# Editing a minibinder against the SUPV3L1 helicase C-terminal domain

The binder covers a mixed surface on the C-terminal helicase domain of human mitochondrial ATP-dependent RNA helicase SUPV3L1. A target helix presents a tyrosine among charged and polar residues, while a nearby strand, loop and second helix add nonpolar patches and hydroxyl groups. The 94-residue minibinder meets this surface mainly with its helices 2 and 3.

Target sequence: VLDHALESLDNLRPGDCIVCFSKNDIYSVSRQIEIRGLESAVIYGSLPPGTKLAQAKKFNDPNDPCKILVATDAIGMGLNLSIRRIIFYSLIKPSINEKGERELEPITTSQALQIAGRAGRFSSRFKEGEVTTMNHEDLSLLKEILKRPVDPIRAAGLHPTAEQIE

Starting binder: MSRRSRRRRRRRRVRRMLLFVSLILKKLSKYEGEFSHEYDEEEGIVEVRDGNGNVIAVLKDSEEWYLNLMAKLNEKYNLSDEVFDELDEATAQV

A model of the two together, with the target as the first chain:
């Protein structure tokens, strides 16, 4: 995790992906990027398949002026995305409580690791993935979330503890 | 590719666009009331209007129109994820 939050959309760099947990936020952030004269791709799970593919192709094309991705945490199942830096727009996600009611909770460590693991992909055109937050006040929370132990049964395919111990 | 073939591709693309716009607006009308849309072939645009006649989106047939439409609808109506899912699904069956 980087030591500095993004803090302003003016600090976006090619290969950045802003992760949102609502479609309303995705479209609002995309509009703010457009106002700044930048181009962004938008990807979320319920997009028509052709639209998803076109957005992924645009973002991945080094010759396309579109250098920014705005997406959900369920970005591009079956899509290869060349993401350099993950920026969590928020760490709070809707969930369902014991009464079946919707409420807002911090994302789990498993969710955060899964999203962060999409940055860099070590064999992509970028050497290392980077992870930060949009807002400075969320950065310390993200670092804390990533340090928490992960339930071994639920995270059988995710074993970050070896890297964290080293 | 010939000019005749390119015109035929454009007409097919626009027909699909108009179908999708119609399906999306029909689904949204369950929540926001009546909509209309009109294609201007000379300008290559689709105008989308609400029930009061206000233009809420202008979509070019030569550019990415799907995300532009969704962005404009969200700007006006502040759509929930549930509503977005229904709009996105309206076109998935075609």
């Amino acid at each position: 995790v980087l030591d500095h939050a993004l803090e302003s959309l003016d600090n976006l760099r090619p290969g950045d992906c802003i992760v949102c947990f609502s479609k309303n936020d995705i479209y609002s952030v995309s509009r703010q990027i457009e106002i700044r004269g930048l181009e962004s791709a938008v990807i979320y799970g319920s997009l028509p398949p052709g639209t998803k593919l076109a957005q992924a192709k645009k973002f991945n094309d080094p010759n396309d002026p579109c250098k920014i991705l705005v997406a959900t945490d369920a970005i591009g199942m079956g899509l290869n995305l060349s993401i350099r830096r993950i920026i969590f727009y928020s760490l709070i996600k809707p969930s369902i409580n014991e009464k079946g009611e919707r409420e807002l909770e911090p994302i789990t460590t498993s969710q955060a690791l899964q999203i962060a693991g999409r940055a860099g992909r070590f064999s992509s055109r970028f050497k290392e993935g980077e992870v930060t937050t949009m807002n400075h006040e969320d950065l310390s929370l993200l670092k804390e979330i990533l340090k928490r132990p992960v339930d071994p049964i639920r995270a059988a395919g995710l074993h970050p503890t070896a890297e964290q111990i080293e | 590719m010939s000019r005749r073939s390119r015109r035929r591709r454009r007409r097919r693309r626009v027909r699909r666009m108009l179908l999708f716009v119609s399906l999306i607006l029909k689904k949204l009308s369950k929540y926001e009331g009546e909509f209309s849309h009109e294609y201007d072939e000379e300008e290559g645009i689709v105008e989308v209007r609400d029930g009061n006649g206000n233009v809420i989106a202008v979509l070019k047939d030569s550019e990415e129109w799907y995300l532009n439409l969704m962005a404009k609808l969200n700007e006006k109506y502040n759509l929930s994820d549930e509503v977005f899912d229904e709009l996105d699904e309206a076109t998935a069956q075609v």

Nothing here is measured: structures and binding outcomes alike are computational predictions. Each design is built on and compared with the baseline, meaning the best design so far. Residues belong to the binder unless labelled as the target's.

## N78G

Loop residue N78 hydrogen-bonds to target N24. With N78G on the binder, predicted binding is down against the baseline. Glycine only grazes target N24, and D88 loses its hydrogen bond to target Y44. A more flexible loop may be the problem, so N78 stays.

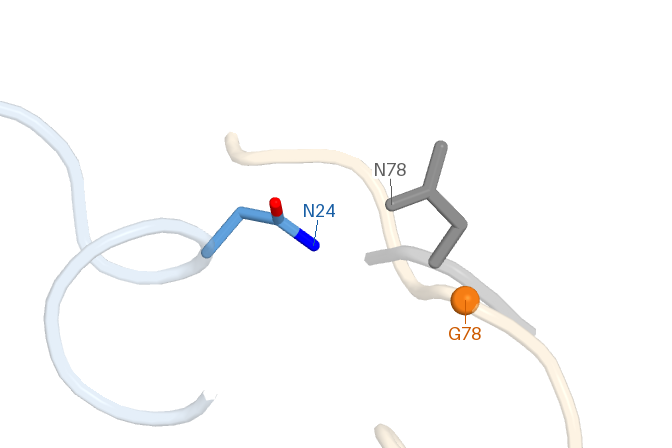
N78G beside target N24, with the old side chain in gray, the new residue in orange and the target in blue. Each close-up shows one of several predicted models, with close polar atoms joined by dashes; the discussion ignores those that don't recur across predictions.

## L67V

L67, in helix 2, rests against target Y27, V42, L47, T51 and Q55. For variant L67V, predicted affinity increases greatly, making it the new baseline. Valine keeps only target V42 and Q55, while Y66 picks up target T51. The smaller side chain probably lets the helix settle more comfortably.

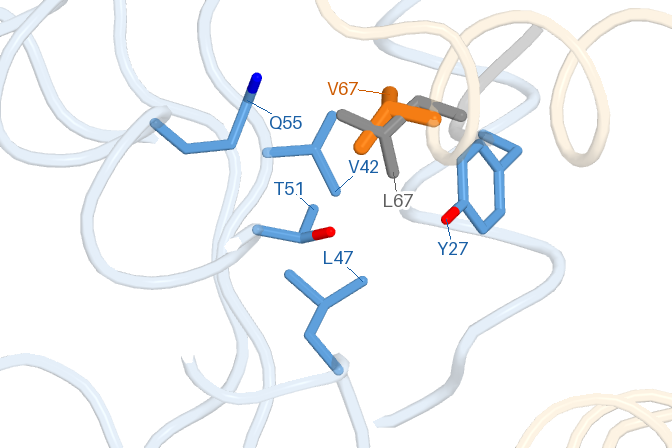
L67V among target Y27, V42, L47, T51 and Q55.

## M70I

M70, in helix 2, lies against target Y27. With M70I included, the binder is expected to track the baseline closely, so M70 stays. Isoleucine keeps that contact, suggesting either nonpolar side chain serves. Elsewhere, F20 gains target P48, while D81 loses target S22 and K23.

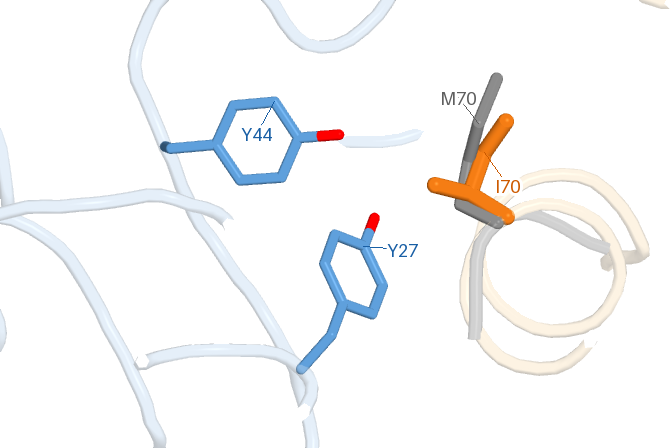
M70I near target Y27 and Y44.

## Y66K

Y66, in helix 2, covers target L47, P48 and T51. Compared with the baseline, Y66K is predicted to bind far worse and is dropped. Lysine still reaches target L47 and P48, but its charged, flexible chain probably replaces a ring poorly. The bonds from E75 to target R31 and N78 to target N24 also disappear.

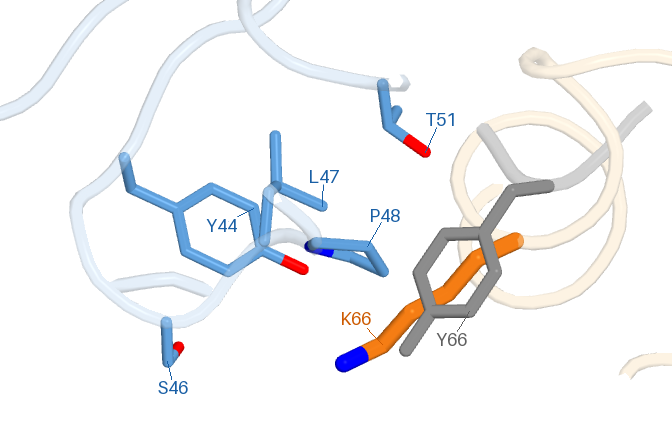
Y66K facing target L47, P48 and T51.

## D81L

D81, in helix 3, touches target S22 and K23 and hydrogen-bonds to the backbone of target K23 and N24. Basically, D81L pushes predicted binding sharply downward, so D81 stays. Leucine makes only glancing contact, and N74 and N78 lose their hydrogen bonds to target N24. Aspartate likely caps the start of the target helix, which a hydrocarbon cannot do.

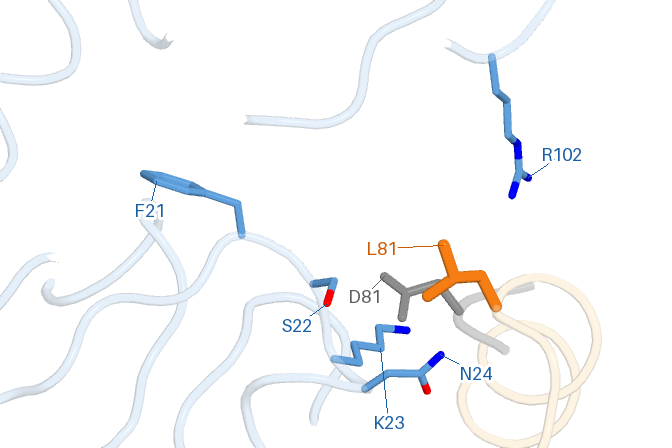
D81L near target S22, K23, N24 and R102.

## E75G and E82V

E75 in helix 2 forms a salt bridge with target R31, as E82 in helix 3 does with target R102. Modelling E75G with E82V suggests poorer binding, and neither is kept. Both bridges vanish, a plausible cause, although the two edits' effects cannot be separated.

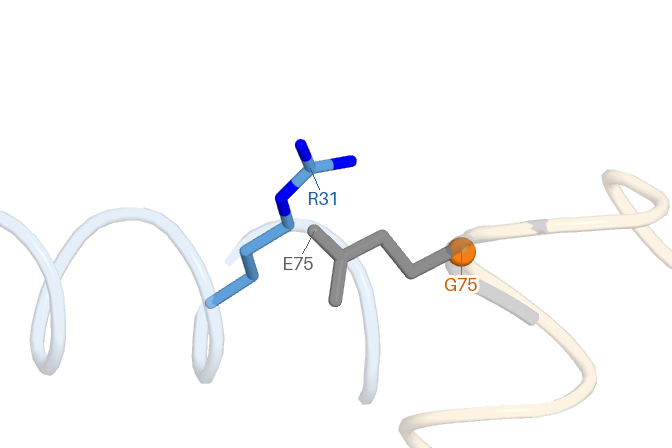
E75G beside target R31.

## V67F and D85W

V67 contacts target V42 and Q55, while D85 in helix 3 pairs with the charge of target K23. With V67F and D85W on the binder, predicted binding is far down, and both are discarded. The model cannot place this binder reliably, so there are no contacts to interpret. Crowding and a lost salt bridge are only guesses.

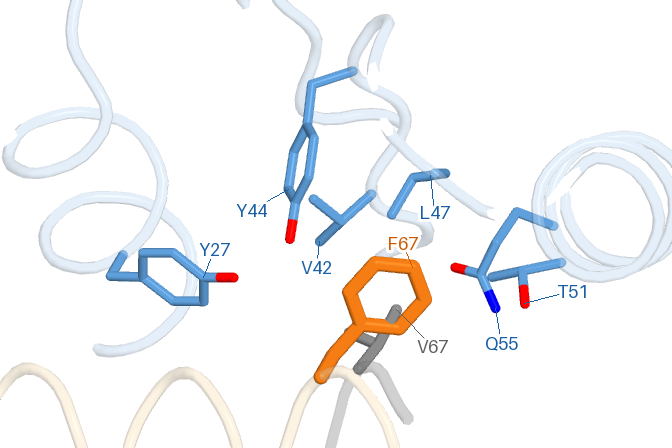
V67F with nearby target residues, including Y27, V42 and Q55.

## E64T and E75D

Loop residue E64 brushes target T51, A54 and Q55, and E75 bridges to target R31. For the E64T and E75D variant, predicted affinity decreases, leaving the baseline unchanged. T64 meets target K58 and D75 keeps the bridge, but K72 now sits near the like-charged target R31 and A71 loses target Y27. The shorter acid might shift the helix, though either edit could be responsible.

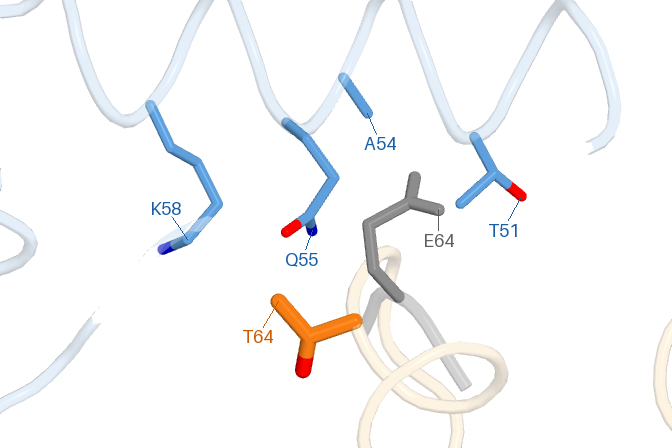
E64T near target T51, A54, Q55 and K58.

## Y66F

Y66F removes the hydroxyl from the ring covering target L47, P48 and T51. With this edit included, the binder is expected to underperform the baseline, so tyrosine stays. Phenylalanine retains those neighbours, and local contacts do not explain the drop. Farther away, D88 loses target Y44, possibly reflecting a shifted pose.

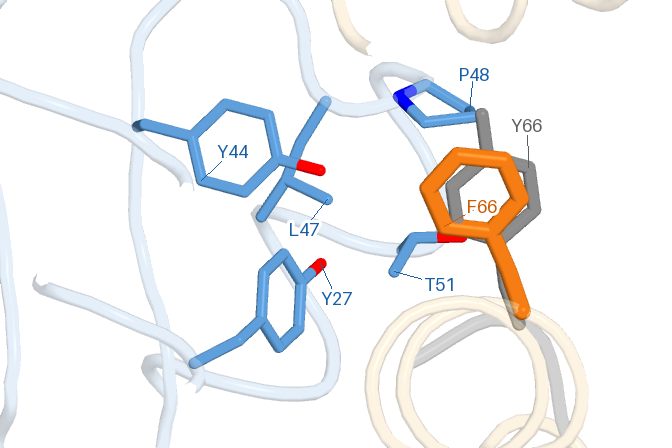
Y66F alongside target Y44, L47, P48 and T51.

## F84L

F84, in helix 3, sits against target K23, N24 and Y27. Set against the baseline, F84L is predicted to bind slightly better and is carried forward. Leucine touches the same residues, and F20 gains target P48. It may fit a little more easily, and a ring appears unnecessary here.

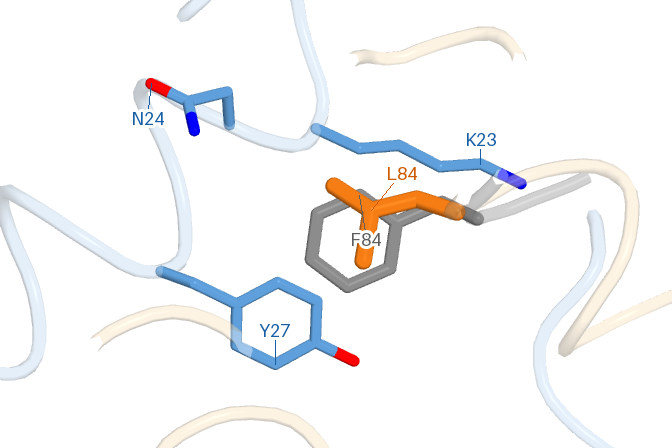
F84L against target K23, N24 and Y27.

## K72R and L84F

K72, in helix 2, lies near the positive charge of target R31, while L84 contacts target K23, N24 and Y27. Basically, K72R plus L84F leaves predicted binding about where it is, and the baseline stands. R72 remains near target R31 but adds a salt bridge to target E34, and F84 keeps leucine's partners. The bridge might offset the small cost of restoring phenylalanine.

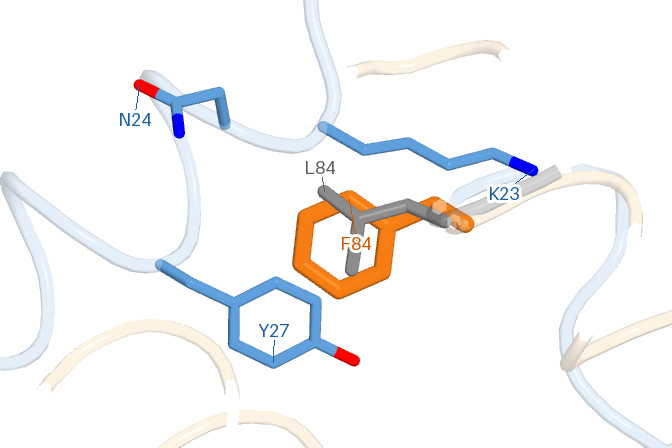
L84F against target K23, N24 and Y27.

## D88Q

D88, in helix 3, forms a salt bridge with target K23 and hydrogen bonds with target Y44 and S46. Modelling D88Q suggests much poorer binding, so aspartate stays. Of those partners, glutamine holds only target S46. A short, charged side chain seems better able to engage the lysine and both hydroxyls together.

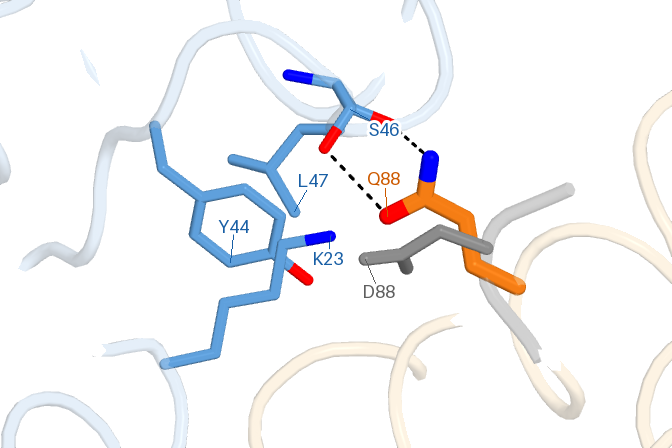
D88Q among target K23, Y44 and S46.

## A71I and K72R

A71, in helix 2, touches target Y27, and K72 lies near target R31. With A71I and K72R on the binder, predicted binding is slightly up, and both join the baseline. Isoleucine spans target Y27, S30 and R31, arginine bridges to target E34, and N74 gains a hydrogen bond to target S28. Broader packing and charge pairing may both help, but neither edit is tested alone.

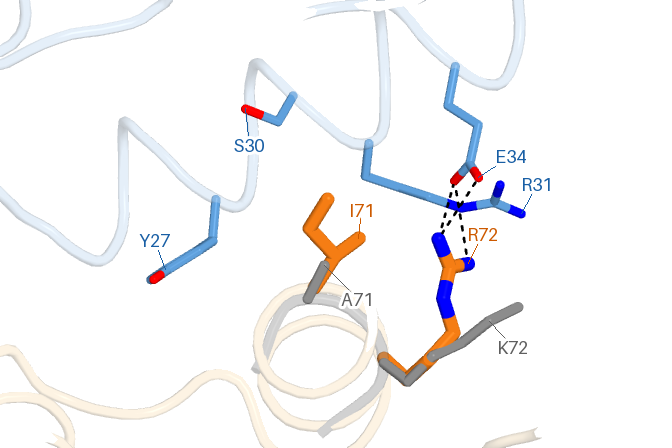
A71I and K72R along target Y27, S30, R31 and E34.

## I71M

I71 lies across target Y27, S30 and R31. For variant I71M, computed affinity roughly matches the baseline, so isoleucine stays. Methionine also reaches target E34, while E64 loses a hydrogen bond to target T51. Either nonpolar side chain apparently covers this stretch adequately.

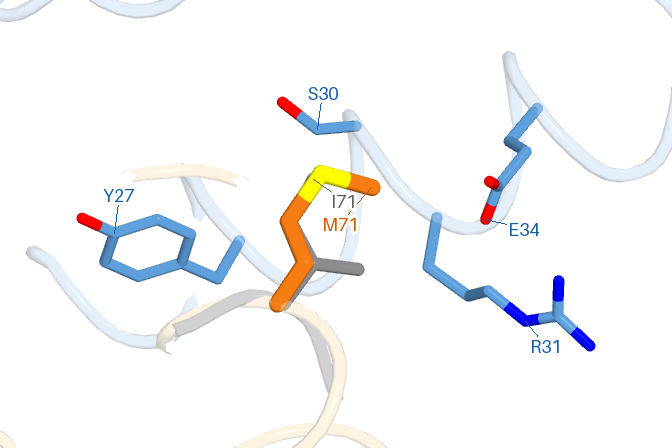
I71M along target Y27, S30, R31 and E34.

## N78T

N78 still hydrogen-bonds to target N24. With N78T included, the binder is expected to stay about level with the baseline, which keeps N78. Threonine hardly reaches target N24, so that bond looks dispensable in this design. This fits the idea that glycine's cost comes from flexibility.

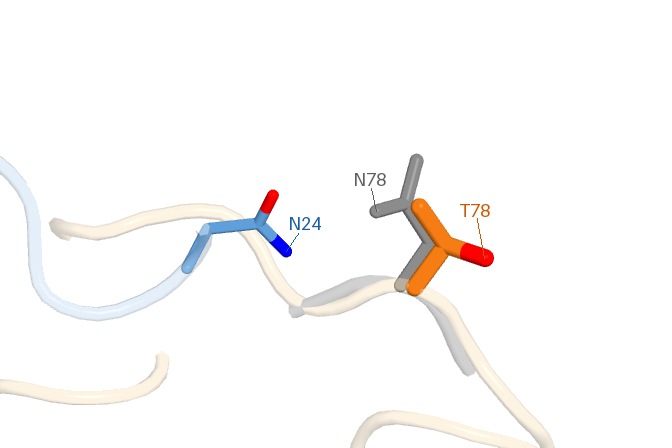
N78T beside target N24.

## V67L and R72K

V67 touches target V42 and Q55, and R72 pairs with target E34. Compared with the baseline, the V67L and R72K variant is predicted to bind worse and is set aside. Leucine adds target Y27 and T51, lysine loses the bridge, and Y66 loses target T51. This is consistent with leucine crowding the site, though the lost bridge may share the blame.

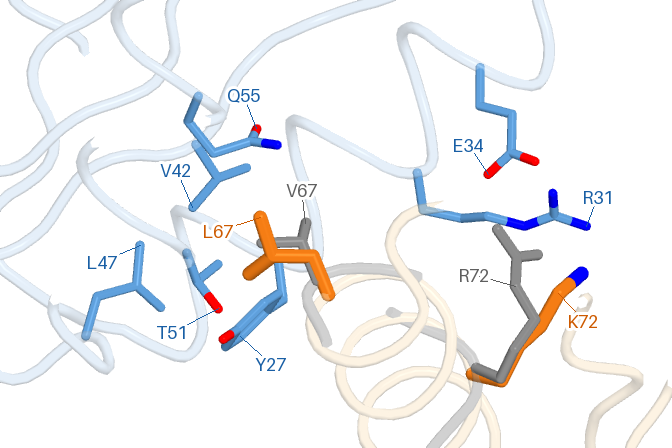
V67L and R72K with target Y27, R31, E34, V42, T51 and Q55.

## M70Y

M70 rests on target Y27. Basically, M70Y moves predicted binding neither up nor down, and methionine stays. Tyrosine keeps the contact, suggesting a tolerant position. New contacts from F20 to target P48, and from E82 and D85 to target R102, bring no evident benefit.

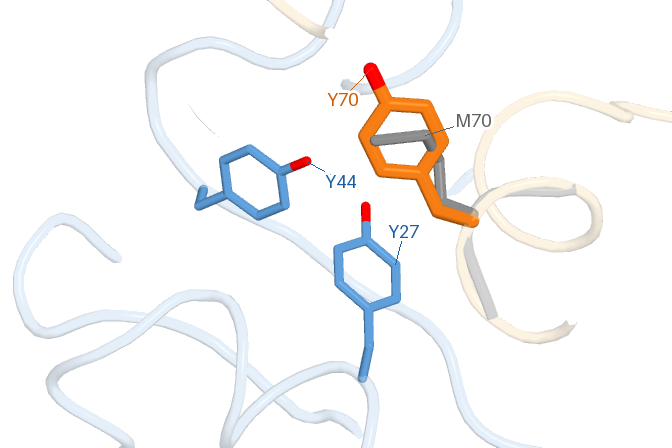
M70Y near target Y27 and Y44.

## What this target wants from a binder

The best design carries L67V, A71I, K72R and F84L. It is predicted to bind far better than the start, and its interface is modelled with confidence.

Final binder: MSRRSRRRRRRRRVRRMLLFVSLILKKLSKYEGEFSHEYDEEEGIVEVRDGNGNVIAVLKDSEEWYVNLMIRLNEKYNLSDEVLDELDEATAQV

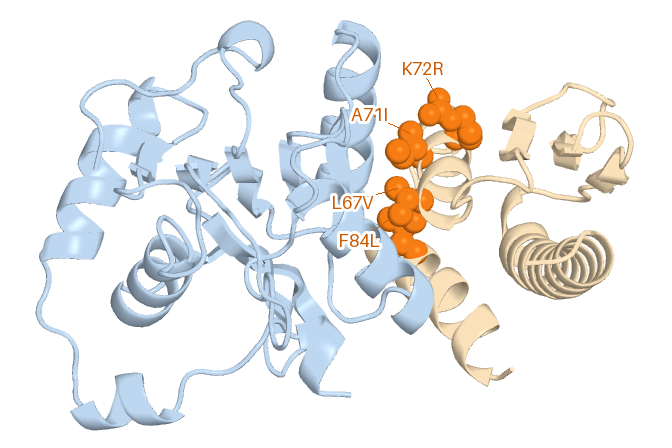
The final complex, with the target pale blue, the binder pale orange and the side chains changed by L67V, A71I, K72R and F84L as orange spheres.

On helix 2, the predictions favor a compact valine at 67 against target V42 and Q55, the source of the largest gain, and tyrosine at 66 over target L47 and P48. Around target Y27 there is more freedom: methionine, isoleucine or tyrosine at 70, isoleucine or methionine at 71, and a slight preference for leucine over phenylalanine at 84.

The predictions also favor aspartate at 81 for the backbone of target K23 and N24, and at 88 for target K23, Y44 and S46. The best design pairs R72 with target E34, E75 with target R31 and D85 with target K23, and N74 hydrogen-bonds to target N24 and S28, although no single edit isolates these contributions.

The modelled results argue against removing the charge at 81 or 88, enlarging 67, putting lysine or phenylalanine at 66, or placing glycine at 78. Extra contacts alone are a poor guide: valine at 67 touches less of the target than leucine, yet gives much better predicted binding.